# Designing a nanobody against an XRE family regulator

The target is a DNA-binding XRE family transcriptional regulator from Alphaproteobacteria.

Target sequence: MLGEALRLIRVYHDLKQKQVAERLDISTSYLSEIEKGHKVPSLDLIQRYSDAFGIPASSIMFFAEQVESGGSYDRARSFVAGKMIGLMKFLEARANPAHAD

Starting nanobody, numbered sequentially along the chain: QVQLQESGGGLVQAGGSLRLSCAASGRTSSILWMGWFRKAPGKEREFVAAIPALGSITYYADSVKGRFAFSRDNAKNTVYLQMNSLKPEDTAVYYCVAARRGGRARIRESDYNYWGQGTQVTVSS

Folding the sequences together gives this model.
Amino acid sequence: MLGEALRLIRVYHDLKQKQVAERLDISTSYLSEIEKGHKVPSLDLIQRYSDAFGIPASSIMFFAEQVESGGSYDRARSFVAGKMIGLMKFLEARANPAHAD
Amino acid sequence: QVQLQESGGGLVQAGGSLRLSCAASGRTSSILWMGWFRKAPGKEREFVAAIPALGSITYYADSVKGRFAFSRDNAKNTVYLQMNSLKPEDTAVYYCVAARRGGRARIRESDYNYWGQGTQVTVSS
Repeated sequence: MLGEALRLIRVYHDLKQKQVAERLDISTSYLSEIEKGHKVPSLDLIQRYSDAFGIPASSIMFFAEQVESGGSYDRARSFVAGKMIGLMKFLEARANPAHAD
Repeated sequence: QVQLQESGGGLVQAGGSLRLSCAASGRTSSILWMGWFRKAPGKEREFVAAIPALGSITYYADSVKGRFAFSRDNAKNTVYLQMNSLKPEDTAVYYCVAARRGGRARIRESDYNYWGQGTQVTVSS
């Protein structure tokens, strides 16, 4: 689910819910409910998440699909998320203006 | 709401190094991106580097990649631009910038809401 994907992105960056909630201008309890799947994130929240992490919204959605299909255990989900976040960083680095020459 | 103060500029010989600092104050939790632009005499402002507040990917202009390193100290609300292997072409006023709103790779000056007053970097040959 999308909430779990957002949680994994946060955990991969070694951030607490409070740190993310502050940057997104939302309450920590609201972010907690989103991550637990008790509330559905709005498109605006997905865009804010995208802006704050520098990850395209489409990559977040693609990641969420991979998390949903990839496992049944938190450790397996964290491992898959780590690989997917690494791939997203690699793709974003290739898009960055890359070389001094 | 957000104030940016640059420091660390100066005069340096070609091949040398400088480290620029930018301290943010005010409503710093509203900042989503920080970066640097520069303005050389007779040229338009150009993007140098940027970093998202929560992400780990730093973006660089091609002209500085490999020579400049951008870093962030969130505890101090401060970013740094380590400039190595400086060339006379790097001579410019360097502006610290911050954005609170969305967009993708933040390379356009219109993406930034807050601008410092700038710090002069002069590289002699």

All structures and outcomes here are a model's predictions, plausible but unverified by experiment.

## 1. T58V+R104K

Q: In the nanobody, T58 has no stable contact and R104 grazes target Q47. What does T58V+R104K do?

A: Predicted affinity rises, making this the parent sequence, the best so far and the base for further replacements. The pose shifts, V58's backbone hydrogen-bonds to target N96, and K104 holds no contact. The gain may reflect repositioning more than either side chain.

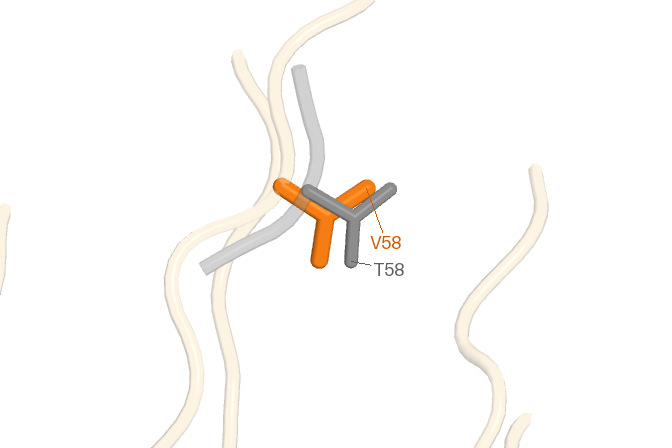
T58V, with no target residue near enough to draw; close-ups show old side chains gray, new ones orange and target residues blue. Dashes in these pictures mark polar contacts in a single prediction; a bond that most other predictions lack is treated as absent in the text.

## 2. I31E+L54Y+G55W+Y59S

Q: Binder L54 nestles among target L15, V20, R23, A52 and F53, with G55 alongside. I31 hydrogen-bonds to target R23, and Y59 to target G54. How does I31E+L54Y+G55W+Y59S fare?

A: It brings a large predicted loss, and the model cannot place the nanobody reliably. Two bulky rings may overcrowd this largely hydrophobic patch.

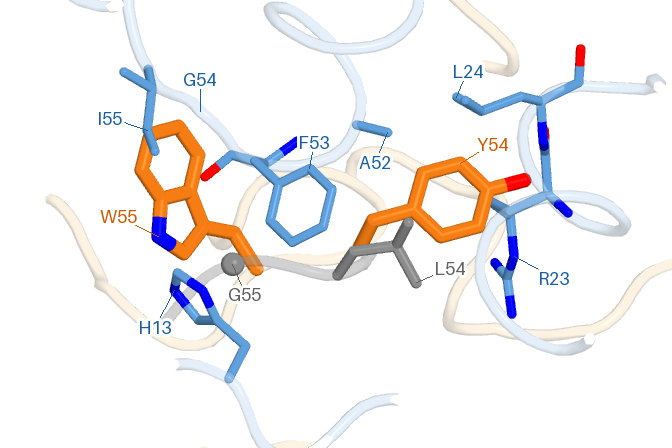
L54Y and G55W overlaid on the parent pose, near target H13, R23, A52 and F53.

## 3. L54Y+G103E+K104D

Q: Besides its packing, binder L54 shares a backbone hydrogen bond with target A52. G103 brushes target D51, and K104 has no partner. What about L54Y+G103E+K104D?

A: Predicted binding is far weaker, with no dependable pose. Tyrosine may fit poorly, or the new acidic residues may repel target D51.

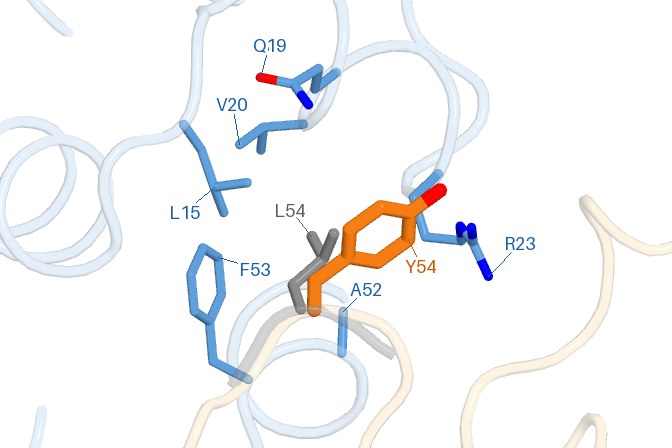
L54Y overlaid on the parent pose, near target L15, V20, R23 and F53.

## 4. T28E+S56G+R101L+R106N

Q: Binder R106 forms a salt bridge with target D51, while R101 hydrogen-bonds to target R23's backbone. T28 and S56 make only glancing contacts. What follows from T28E+S56G+R101L+R106N?

A: Predicted affinity falls sharply, and the placement becomes uncertain. Removing two arginines while adding a glutamate probably suits the target's nearby acidic residues poorly.

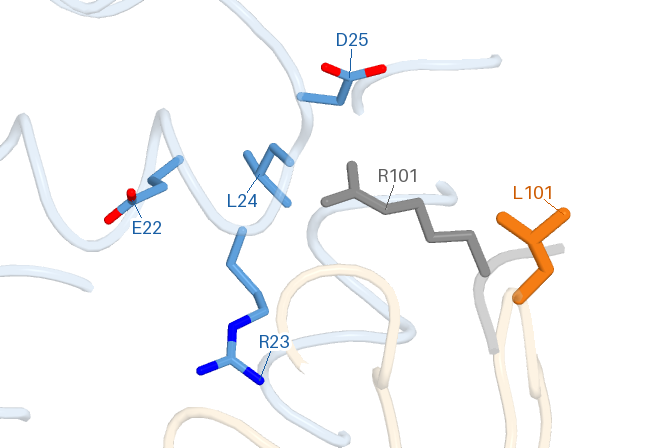
R101L overlaid on the parent pose, near target E22, R23 and D25.

## 5. A53L+V58T+G103S

Q: Binder A53 rests against target R23, V58 bonds to target N96, and G103 skims target D51. Does A53L+V58T+G103S help?

A: It is predicted to diminish binding. L53 only grazes target R23 and A52, and T58 lacks the N96 bond. L54 also loses target V20, and R106 its salt bridge, suggesting a looser fit across the interface.

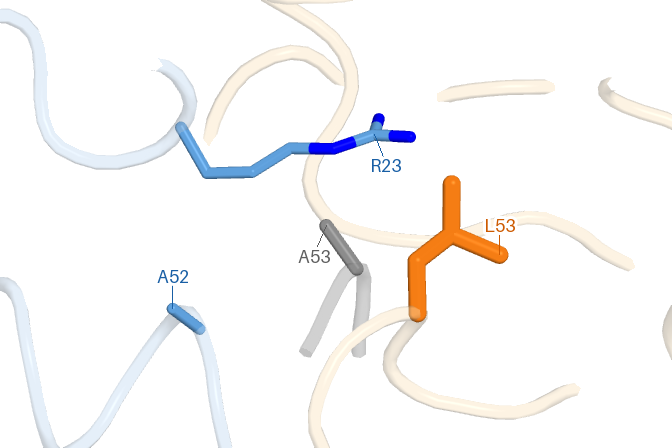
A53L beside target R23 and A52.

## 6. P52F+V58F+G102S

Q: Binder P52 lies against target F53 and G54, V58 bonds to target N96, and G102 just reaches target D51. What does P52F+V58F+G102S yield?

A: This is expected to be a much weaker binder, with no trustworthy pose. Replacing proline may disturb the shape of the CDR2 loop, which carries L54.

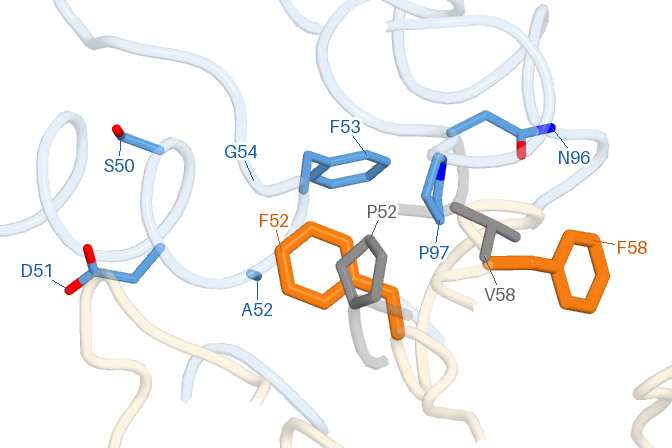
P52F and V58F with target F53, G54 and N96.

## 7. L54I+I57H+V58T+R101T

Q: Binder L54 occupies its hydrophobic patch, and I57 covers target M88, L91 and E92. V58 and R101 bond to target N96 and R23, respectively. How does L54I+I57H+V58T+R101T compare?

A: The predicted loss is large, and the binding mode is unresolved. Isoleucine branches closer to the backbone than leucine, and histidine is more polar than isoleucine, so both packing sites may suffer.

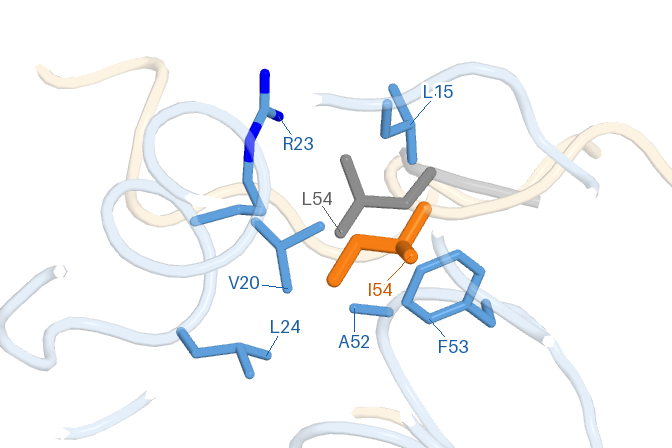
L54I overlaid on the parent pose, near target L15, V20, A52 and F53.

## 8. I31M+G55S

Q: Binder I31 bonds to target R23 through its backbone, and G55 lightly touches target H13, A52 and F53. What happens with I31M+G55S?

A: Predicted binding is weaker. M31 keeps the bond and S55 presses against target F53, but the pose moves. I57 trades target M88 for K89, I107 reaches target A98, and R106 loses its salt bridge. Even serine may displace the loop.

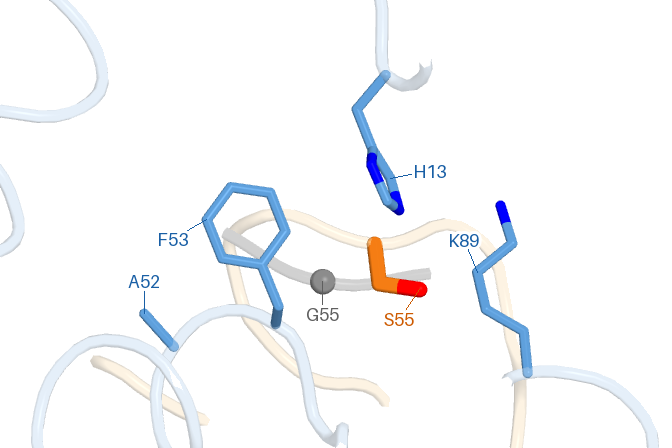
G55S with target H13, A52, F53 and K89.

## 9. S56V+G103L+K104S+E109A

Q: Binder S56 brushes target H13 and M88, and G103 brushes target D51. K104 and E109 have no lasting contacts. Where does S56V+G103L+K104S+E109A lead?

A: Predicted affinity falls. The nanobody shifts, V56 meets target K89, and I57 again swaps target M88 for K89. The other replacements add no contacts. Leaving the hydrophobic M88 may be the cost.

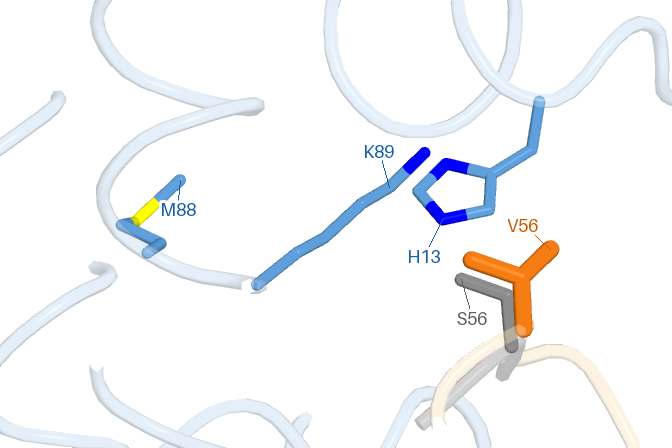
S56V with target H13, M88 and K89.

## 10. I31V+L32V+G55S+R106T

Q: Binder I31 bonds to target R23, L32 leans on target R23 and A52, G55 skims target F53, and R106 pairs with target D51. What comes of I31V+L32V+G55S+R106T?

A: The result is a predicted loss. V31 retains the backbone bond, V32 contacts target D51 and A52, and S55 sits against target F53. T106 cannot form the salt bridge, a plausible cause, though G55S also accompanied mutant 8's loss.

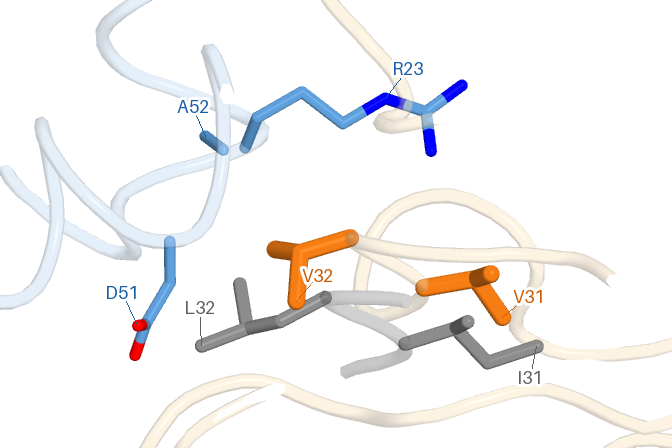
L32V and I31V beside target R23, D51 and A52.

## 11. S29G+L32Q+G55A+Y59D

Q: Binder S29 and L32 touch target R23, G55 grazes target F53, and Y59 contacts target G54 and A95. How does S29G+L32Q+G55A+Y59D do?

A: It is predicted to diminish binding greatly, leaving no credible pose. Polar residues at 32 and 59 probably sacrifice packing, and G55A may strain the loop.

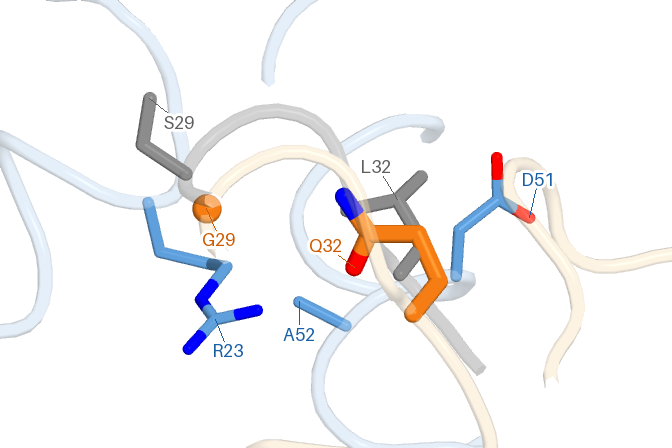
L32Q and S29G near target R23, D51 and A52.

## 12. T28A+A53M+S56R+N113D

Q: Binder T28 grazes target R23 and A53 rests on it. S56 skims target H13 and M88, while N113 has no partner. What is the effect of T28A+A53M+S56R+N113D?

A: Predicted binding is stronger, and this becomes the parent sequence. R56 hydrogen-bonds to target Y12's backbone and lies against H13, probably helped by its long reach. M53 stays on target R23, which gains hydrogen bonds from A28's backbone and N77. These additions seem to outweigh W33 and Y59 losing their contacts with target G54, though no single replacement can be credited.

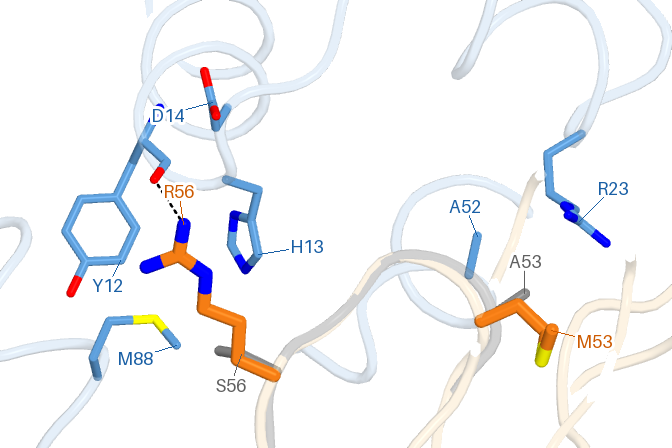
S56R and A53M with target Y12, H13, R23 and A52.

## 13. S29T+R100K+G103P

Q: Binder S29 lightly touches target E22 and R23, while R100 and G103 hold no contacts in this parent sequence. What does S29T+R100K+G103P change?

A: It is predicted to boost binding and is carried forward. The replaced positions gain no contacts, but R101 acquires a salt bridge with target D51. Proline may stiffen CDR3 in a shape that presents this arginine well.

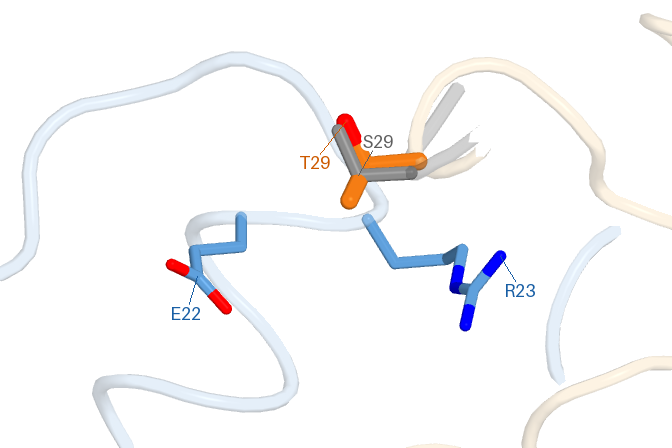
S29T beside target E22 and R23.

## 14. P52N+V58P

Q: Binder P52 still lies against target F53 and G54, and V58 now only brushes target A95. What about P52N+V58P?

A: Predicted affinity falls steeply, and no reliable pose emerges. Removing one proline and introducing another could reshape CDR2 from both sides.

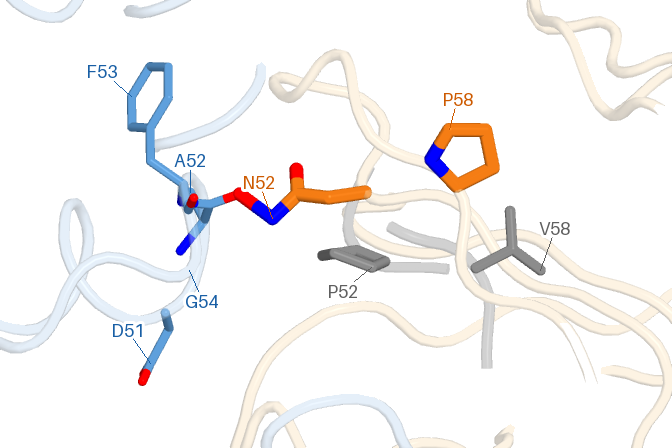
P52N and V58P near target A52, F53 and G54.

## 15. T29Q+L54G+G55A

Q: Binder L54 fills its patch, both L54 and G55 form backbone bonds with target A52, and T29 grazes target E22 and R23. How does T29Q+L54G+G55A turn out?

A: Predicted binding is much weaker, and the model cannot settle on a placement. Glycine at 54 would leave the hydrophobic patch unfilled.

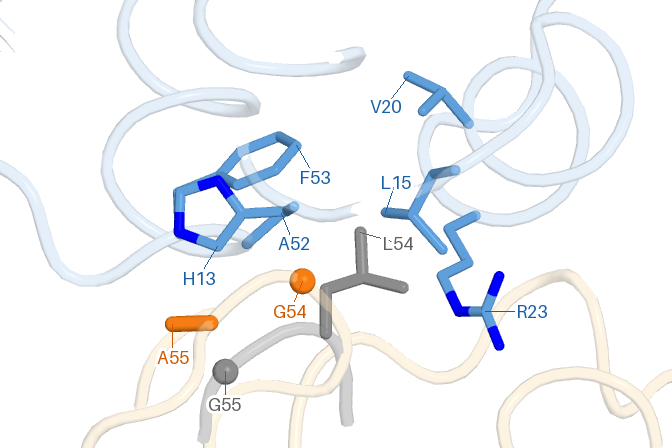
L54G and G55A with target L15, V20, A52 and F53.

## 16. L54F+G55N+R101K

Q: Binder L54 and G55 grip target A52, while R101 pairs with target D44 and D51 and rests on R48. What does L54F+G55N+R101K do?

A: It gives a large predicted loss and an uncertain pose. Keeping hydrophobicity at 54 and charge at 101 does not suffice here, perhaps because shape matters too, or because position 55 needs glycine.

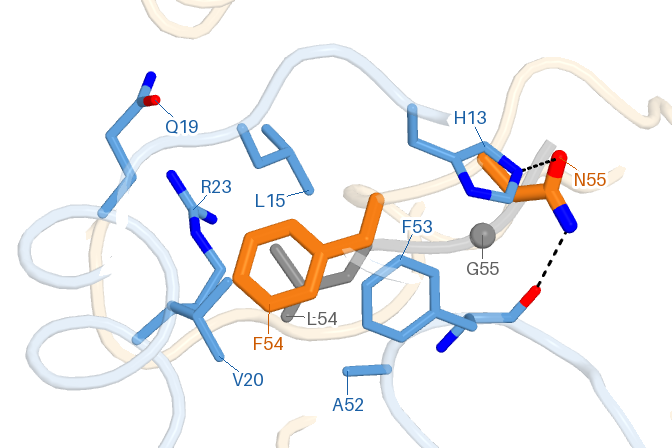
L54F and G55N with target L15, V20, A52 and F53.

## What this target wants

The best design is mutant 13, which also carries the replacements from mutants 1 and 12. It is expected to be a much stronger binder than the start, though its modelled interface is only moderately confident.

Final sequence: QVQLQESGGGLVQAGGSLRLSCAASGRATSILWMGWFRKAPGKEREFVAAIPMLGRIVYYADSVKGRFAFSRDNAKNTVYLQMNSLKPEDTAVYYCVAAKRGPKARIRESDYDYWGQGTQVTVSS

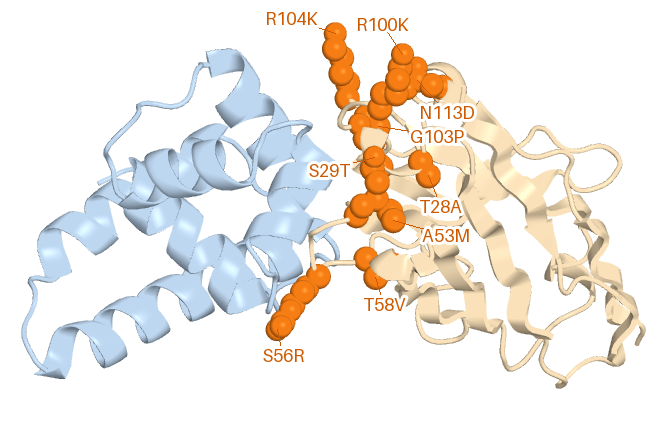
The final complex, with the target pale blue, the binder pale orange and side chains that differ from the start as orange spheres.

The predictions favor a CDR2 built around P52, L54 and G55. Leucine packs among target L15, V20, R23, A52 and F53, while proline and glycine probably shape the loop for backbone bonds to target A52. Nearby, they favor the long, polar R56 at target Y12 and H13, hydrophobic I57 on target M88 and L91, and aromatic Y59 on target A95.

Target R23 takes packing from binder L32 and M53, plus hydrogen bonds from the backbones of A28 and I31 and from framework N74 and N77. Acidic target D44 and D51 favor a CDR3 arginine, R101 in the final design.

The predictions argue against replacing binder P52, L54 or G55, adding acidic residues near target D51, or removing the arginine that pairs with it. Every mutant altering those CDR2 positions has weaker predicted binding, although each also carries other replacements.